The site addressed here, on a DUF1257 domain-containing protein from Paenibacillus, poses two chemical problems at once. An exposed strand edge offers backbone hydrogen bonds, while the helix beside it presents mostly small side chains that a binder must cover closely, with charged residues around the rim.

Target sequence: MSFVGTNVTSIRDEEALKEACKMLALTLHENGKARIHNGTIEADYVIKLDGPFDVGLIKEGETYSIQADWWAGHVAKVIGEKGSTLLQAYTAAATVNVARAQGKQIEMKRVENGDIKLILRAGA

Starting minibinder, 64 residues: QERRRREEREIEIRMSRNEVVISIRSDDGRDKPEQEFMFRPDDGALKAFFEIVAMWIELLERRD

Structure prediction before any mutation:
Amino acid sequence: MSFVGTNVTSIRDEEALKEACKMLALTLHENGKARIHNGTIEADYVIKLDGPFDVGLIKEGETYSIQADWWAGHVAKVIGEKGSTLLQAYTAAATVNVARAQGKQIEMKRVENGDIKLILRAGA
Amino acid sequence: QERRRREEREIEIRMSRNEVVISIRSDDGRDKPEQEFMFRPDDGALKAFFEIVAMWIELLERRD
Repeated sequence: MSFVGTNVTSIRDEEALKEACKMLALTLHENGKARIHNGTIEADYVIKLDGPFDVGLIKEGETYSIQADWWAGHVAKVIGEKGSTLLQAYTAAATVNVARAQGKQIEMKRVENGDIKLILRAGA
Repeated sequence: QERRRREEREIEIRMSRNEVVISIRSDDGRDKPEQEFMFRPDDGALKAFFEIVAMWIELLERRD
């Protein structure tokens, strides 16, 4: 039984997506096939995972959707339910890019509980 | 006193898997942030989040 599901996201900054994958030590490929239970799906980006299934990112208009086989938690244990861990890292990386576009540097660090903290001070 | 004008104001953004919190703080000895915004990681809320981040980065540039 396959649990292929699609999650609409606000991912649009491809450099932030690449940085998010780097932050999570995930391998990201452009234009490939993501493994699912009974085959593959074609995607604009593919995150290759160690388990039986991969993650597809499919551009739909201005943003990407996450498409993957969610069976048995193989994908969710890596990128979170509905991709929440990936989205957390992406949002942090995209926020850094927003700051950079305004000429600012931003300090990023991981907290022991898994949160990401970004700090920007006046004059930075 | 002019302490506020030369003190650092900071934006702290704390991100979990379930929420994103923006805290606006002054380094004026207070324990609590001046303002705090909470967003859930859905499509609409993140668009508003990025707009608020951009706005507050500009406000850090202000004369204060």

All structures are computer models, and the binding effects are predicted from them, not measured. Initially, the binder's first strand pairs through Arg9, Ile11, Ile13 and Met15 with the backbone of target Ala122, Leu120, Leu118 and Ile116, and its helix lies across the target's helix and strand. Each mutant is built on and compared with the working design, the best so far, and all changes are in the binder.

The first mutant, E10D+E12V+I13V, alters the pairing strand, where Glu10 forms a salt bridge with target Arg121, Glu12 touches target Lys117 and Ile13 rests on target Leu118. It is predicted to impair binding severely. No reliable bound arrangement emerges, and the loss cannot be assigned to any one change.

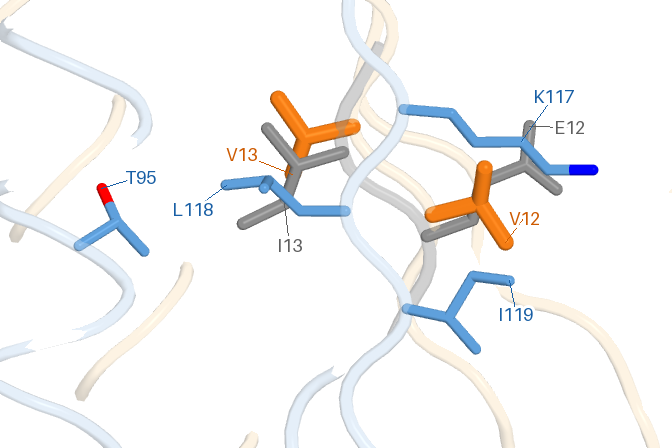
I13V and E12V near target Lys117 and Leu118, with old side chains gray, new ones orange and target residues blue. Throughout, dashed lines are the polar contacts of just the one model drawn; a bond that most other predictions lack is treated as absent in the text.

E12A+R14N+F50Y replaces Glu12 along with Arg14, which pairs with target Asp115, and Phe50, which covers target Thr91, Ala94 and Thr95. The combination is predicted to impair binding. Its placement is uncertain, so the lost charge pair and the added ring hydroxyl are only candidate causes.

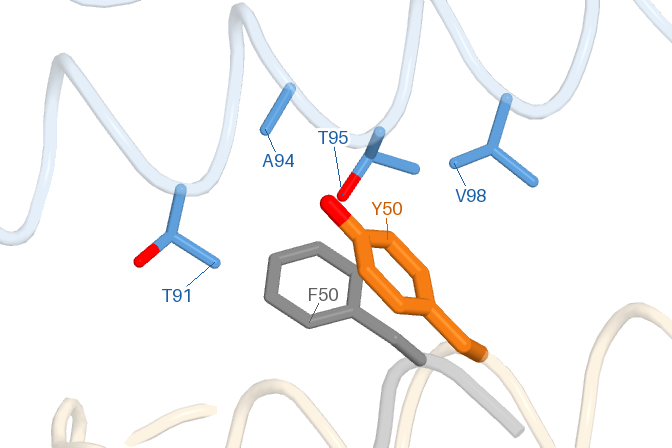
F50Y beside target Thr91, Ala94, Thr95 and Val98.

I13L moves a single branch in the side chain that meets target Leu118. This change is predicted to impair binding, and leaves the complex poorly defined. Since the volume is unchanged, shape probably matters: isoleucine branches at the β-carbon, which suits a strand, whereas leucine branches farther out.

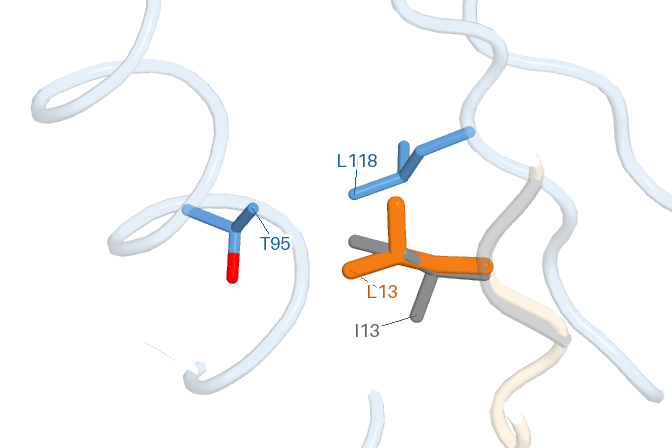
I13L with target Thr95 and Leu118.

I11K+I13Y+M15N changes the residues paired with target Leu120, Leu118 and Ile116; Met15 also reaches target Thr91, Ala92 and Leu118. The mutant is predicted to impair binding greatly and cannot be placed with confidence. Putting charged or polar groups along this nonpolar face of the strand is a plausible cause.

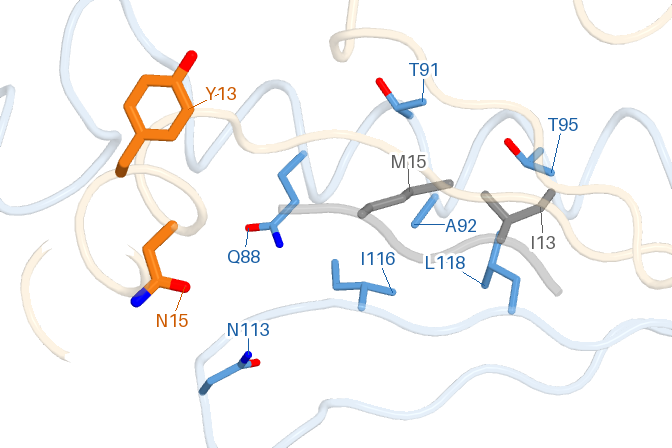
M15N and I13Y laid onto the earlier design's pose, near target Thr91, Ala92, Ile116 and Leu118.

In E8R+D43V+F50L, the old Glu8 and Asp43 only graze target Arg121 and Ser10, while Phe50 lies against the target helix. These changes are predicted to impair binding. Leu50 meets target Thr95 and Val98 but not Thr91 or Ala94, and binder Ala54 and Ile57 lose their contacts with target Gln102. Binder Glu12 gains target Ile119, but the helix may sit less well without its aromatic ring.

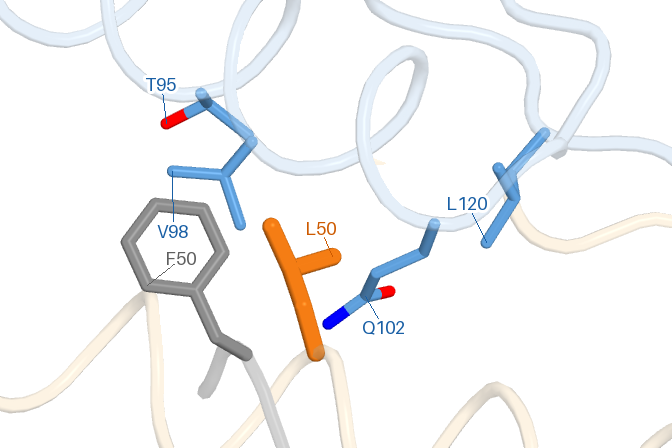
F50L near target Thr95, Val98 and Gln102, with the old binder laid onto the new pose.

I13N puts an amide in place of the hydrocarbon resting on target Leu118. It is predicted to impair binding sharply. No dependable complex is obtained, possibly because asparagine must give up water to sit against a leucine side chain that offers no hydrogen bond in return.

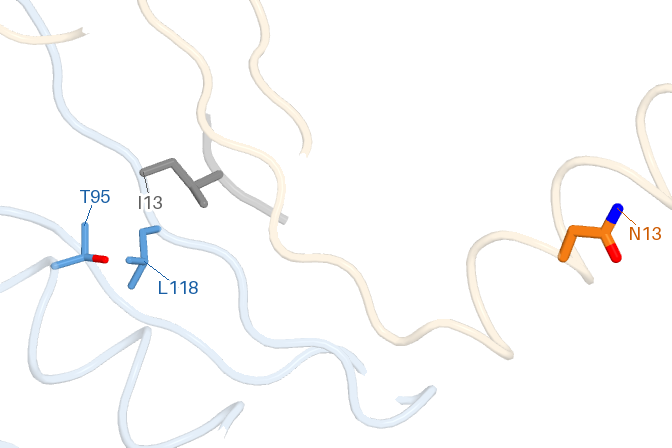
I13N laid onto the earlier design's pose, beside target Thr95 and Leu118.

I13A trims the same partner of target Leu118 to a methyl group. The change is predicted to impair binding greatly, again with no settled geometry. Being nonpolar seems insufficient here, as alanine supplies less packing surface and favors a strand less than isoleucine does.

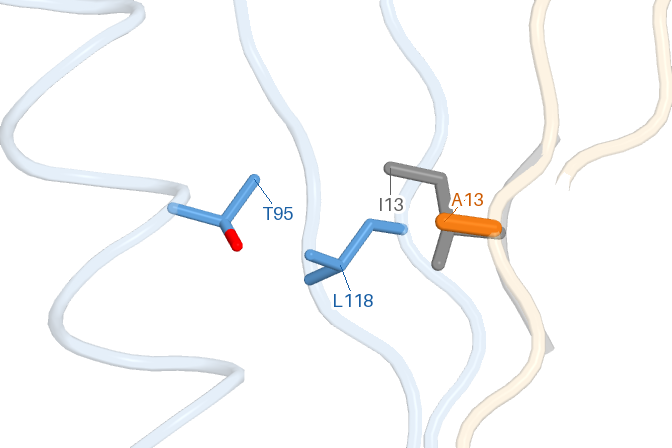
I13A opposite target Thr95 and Leu118.

E10N shortens and neutralizes the side chain that forms a salt bridge with target Arg121. It is predicted to improve binding greatly and becomes the working design. Asn10 still lies against Arg121 without the charge pair, and binder Val53 now touches target Thr95. An exposed salt bridge can be worth little because water competes for both partners, but the contacts do not fully explain so large a gain.

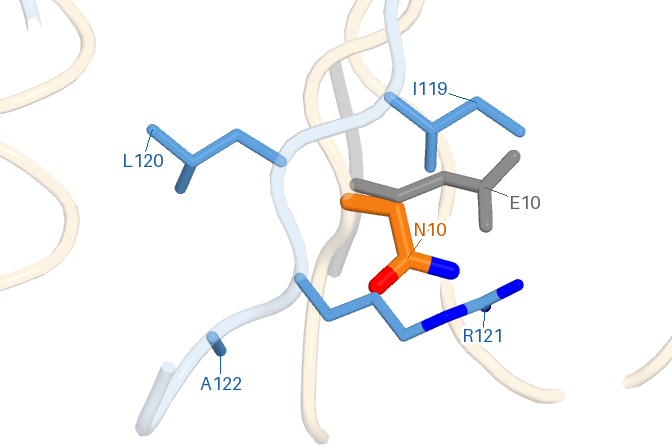
E10N alongside target Ile119, Leu120, Arg121 and Ala122.

E8Q+M15L+F49M alters Glu8, which brushes target Ala122, Met15, now on target Thr91 and Ala92, and Phe49, also on Thr91. The mutant is predicted to impair binding severely. Its contacts cannot be read reliably, although reshaping two side chains that share one threonine may spoil the fit.

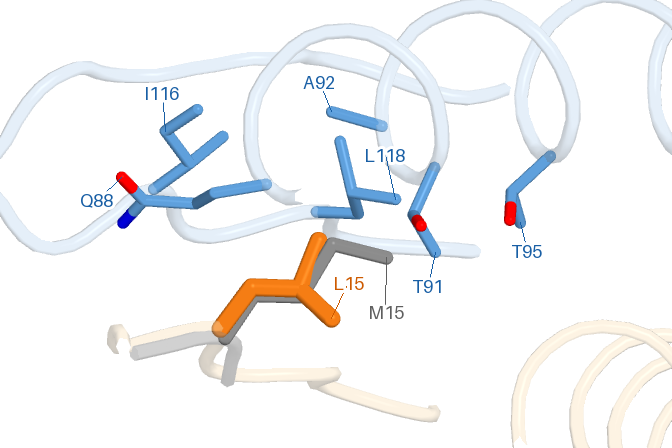
M15L among target Gln88, Thr91, Ala92 and Ile116.

F50Y, now on its own, adds a hydroxyl to the ring covering target Thr91, Ala94 and Thr95. This is predicted to impair binding strongly. Tyr50 keeps only Ala94, while binder Asn10 loses target Arg121 and binder Ala54 loses its hydrogen bond to target Gln102. New contacts with target Ser10 and Tyr90 do not compensate, and the pattern suggests that the binder shifts to accommodate the hydroxyl.

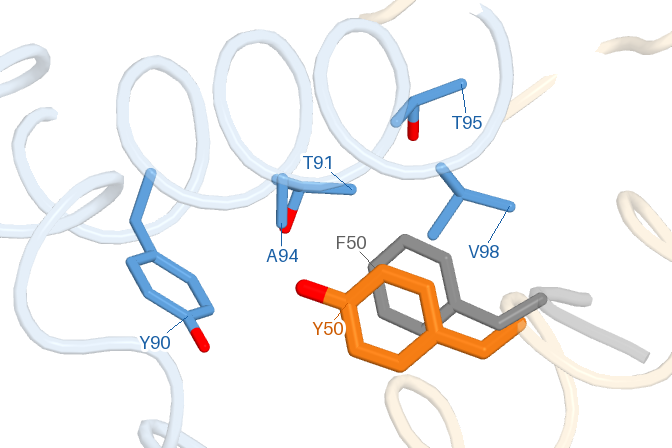
F50Y facing target Tyr90, Thr91, Ala94 and Thr95.

M15V+R17L+A54R spans the target helix: Met15 touches its Thr91 and Ala92, Arg17 touches its Ser84, and the Ala54 backbone hydrogen-bonds to its Gln102. Together the changes are predicted to improve binding, and all three join E10N in the working design. Val15 keeps those contacts and adds packing against target Gln88, Leu17 covers target Ser84, Thr85 and Gln88, and Arg54 lies along target Val98 and Gln102 with the hydrogen bond intact. Binder Asp43 gains a salt bridge to target Arg12, although binder Lys47 brings a like charge near it, and binder Phe49 and Phe50 leave Thr91. Broader coverage of the helix may account for the gain, but no single change can be credited.

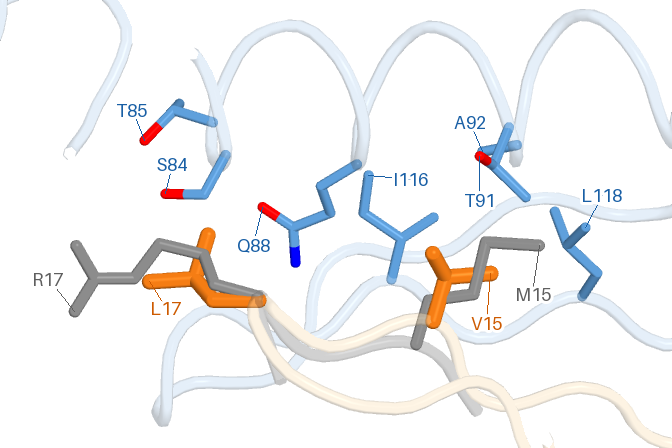
M15V and R17L near target Ser84, Thr85, Gln88, Thr91 and Ala92.

R4K+E12V+I13V involves Arg4, which has no lasting target contact, Glu12, which now only skims target Lys117 and Leu118, and Ile13, still on Leu118. Predicted binding is essentially unchanged, and the working design is retained. Val12 meets Lys117, Val13 preserves both packing and backbone pairing with Leu118, and binder Val53 reaches target Val98. Valine's β-branch probably lets it stand in for isoleucine. The first mutant shared both valines, so its loss may reflect E10D or the different background.

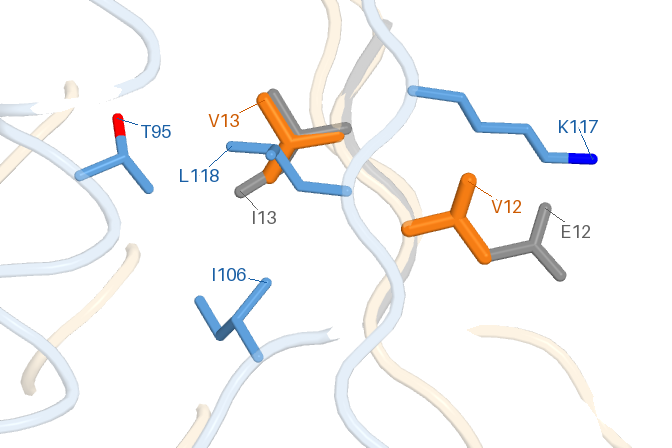
I13V and E12V with target Thr95, Ile106, Lys117 and Leu118.

E8F places an aromatic ring in a binder loop where glutamate lightly touches target Ala122. It is predicted to impair binding. Phe8 contacts target Ala122, Gly123 and Ala124, so the contacts alone do not explain the result; a probably mobile chain end may offer little useful burial.

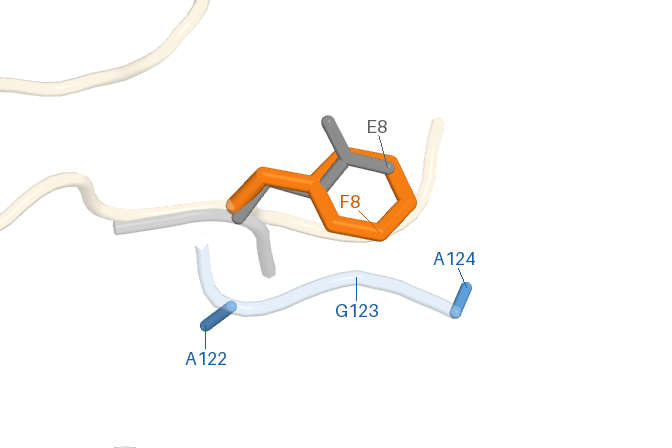
E8F next to target Ala122, Gly123 and Ala124.

F50Y is next made in the updated working design, where Phe50 sits over target Ala94, Thr95 and Val98. The change is predicted to impair binding greatly. Tyr50 retains Ala94 and Val98 but loses Thr95. The same outcome in two backgrounds suggests that this largely nonpolar patch accommodates the hydroxyl poorly.

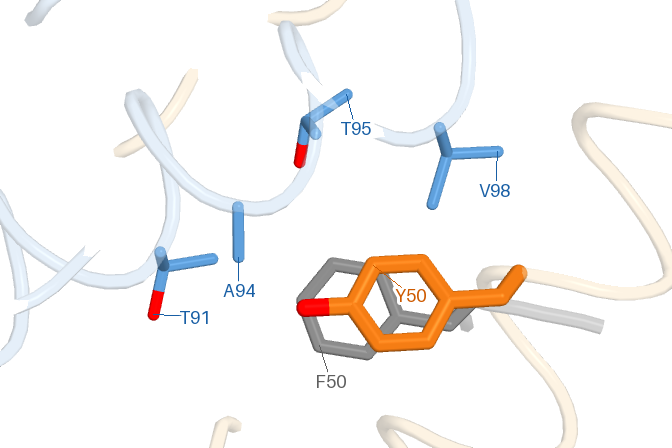
F50Y against target Thr91, Ala94, Thr95 and Val98.

I11V+N18K+I57L changes Ile11, on target Leu120, the noncontacting Asn18, and Ile57, on target Ala99, Gln102 and Leu120. It is predicted to impair binding severely. Val11 and Leu57 keep those partners, Leu57 adds target Lys104, and binder Ile13 reaches Leu120. However, the hydrogen bonds from binder Arg9 to target Ala122 and from binder Arg54 to target Gln102 disappear. Repacking around Leu120 may displace both strand and helix, though the changes are not separated.

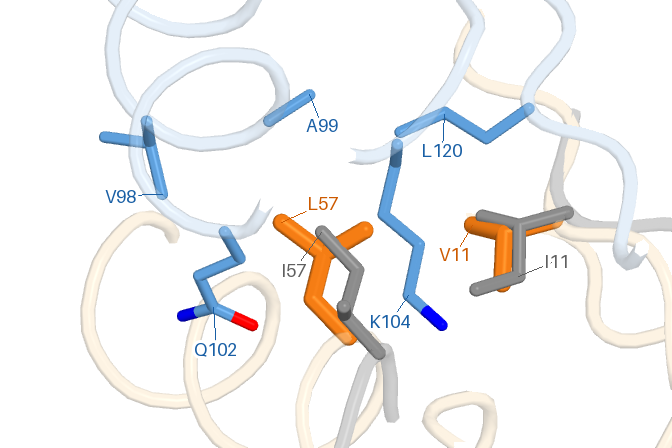
I57L and I11V around target Ala99, Gln102, Lys104 and Leu120.

E61V removes the acid that lies against target Lys104. This is predicted to impair binding strongly. Val61 still touches the lysine, binder Phe49 regains target Thr91, and binder Asp43 trades its salt bridge with target Arg12 for contacts with target Val8 and Thr9. A negative charge near Lys104 may help position the helix even without a direct salt bridge.

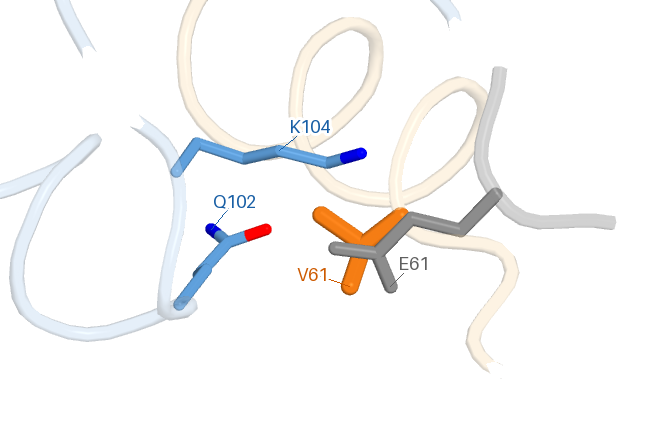
E61V beside target Gln102 and Lys104.

E8N+S16D+E61L replaces that same glutamate together with Glu8 and Ser16, which make glancing contact with target Ala122 and with target Gln88 and Asp115, respectively. The mutant is predicted to impair binding greatly, and its position is unresolved. Loss of the acid would agree with E61V, and binder Asp16 might also repel Asp115.

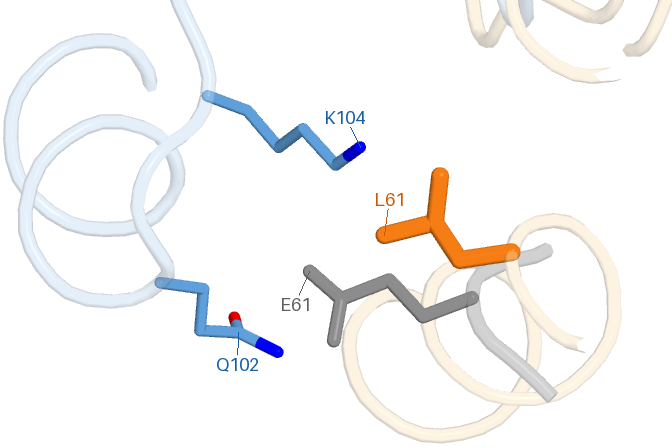
E61L laid onto the earlier design's pose, near target Gln102 and Lys104.

N10E+R14V+E61D changes the partners of three charged target residues: Asn10 touches Arg121, Arg14 forms a salt bridge with Asp115, and Glu61 touches Lys104. Binding is predicted to stay about the same, so the changes are not kept. Glu10 and Asp61 both form salt bridges with their partners, while Val14 retains only packing. Gains and losses may cancel, and glutamate at position 10 is apparently not prohibitive in every setting.

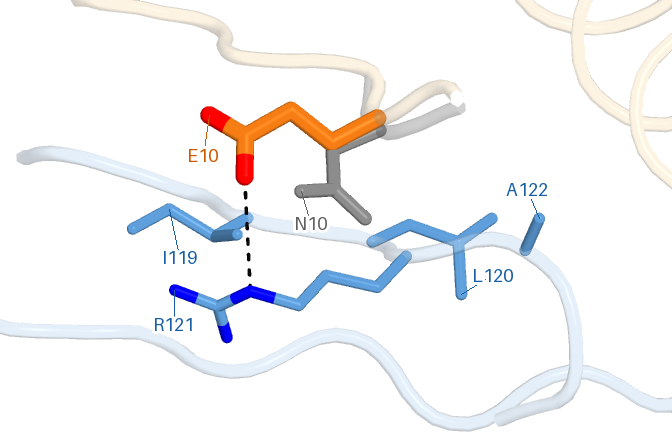
N10E alongside target Ile119, Leu120, Arg121 and Ala122.

E12V alone replaces the glutamate that skims target Lys117 and Leu118. It is predicted to have little effect on binding and is not carried forward. Val12 rests against Lys117, and binder Val53 gains target Val98. This side chain points to the opposite face of the strand from positions 11 and 13, which probably explains its tolerance.

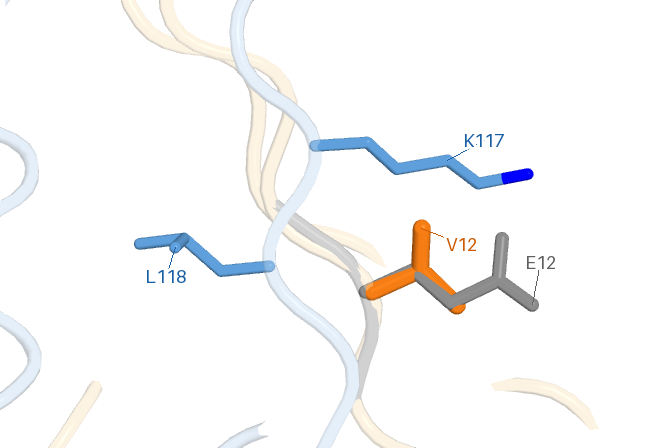
E12V with target Lys117 and Leu118.

The best design overall is E10N+M15V+R17L+A54R. It is predicted to improve binding greatly over the start, and its interface is modelled with confidence.

Final sequence: QERRRREERNIEIRVSLNEVVISIRSDDGRDKPEQEFMFRPDDGALKAFFEIVRMWIELLERRD

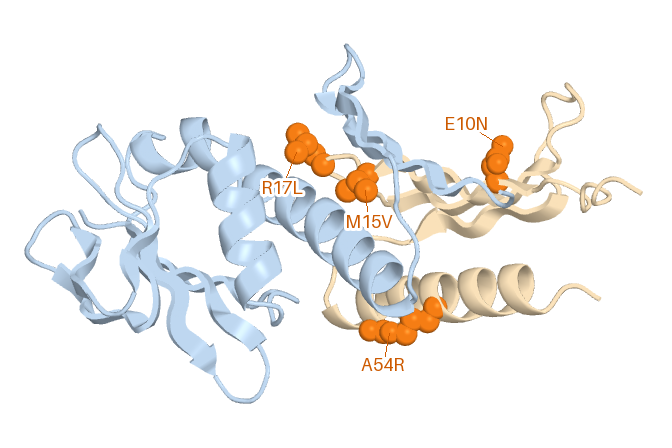
The final complex, with the target pale blue, the binder pale orange and the side chains that differ from the start as orange spheres.

The predictions favor a binder whose strand pairs with target Ile116 to Ala122 through positions 9, 11, 13 and 15, with nonpolar side chains at the last three. Position 13 prefers a β-branched residue, isoleucine or, in the improved background, valine, over leucine, alanine or asparagine. On the other face, asparagine at 10 gives the clearest isolated gain, while position 12 accepts glutamate or valine. Binder Val15, Leu17 and Arg54 are favored as a set that reaches along the target helix from Ser84 to Gln102.

On the binder helix, the predictions favor phenylalanine at 50 over target Ala94, Thr95 and Val98, and an acid at 61 near target Lys104. Keeping binder Ile11 and Ile57 around target Leu120 also appears prudent, although that evidence comes from a combined mutant. They disfavor tyrosine at 50, a nonpolar residue at 61, phenylalanine at 8 and polar groups on the strand's packing face. Extra contacts or salt bridges do not by themselves improve predicted binding, so close fit and intact backbone hydrogen bonds appear to be the better guide.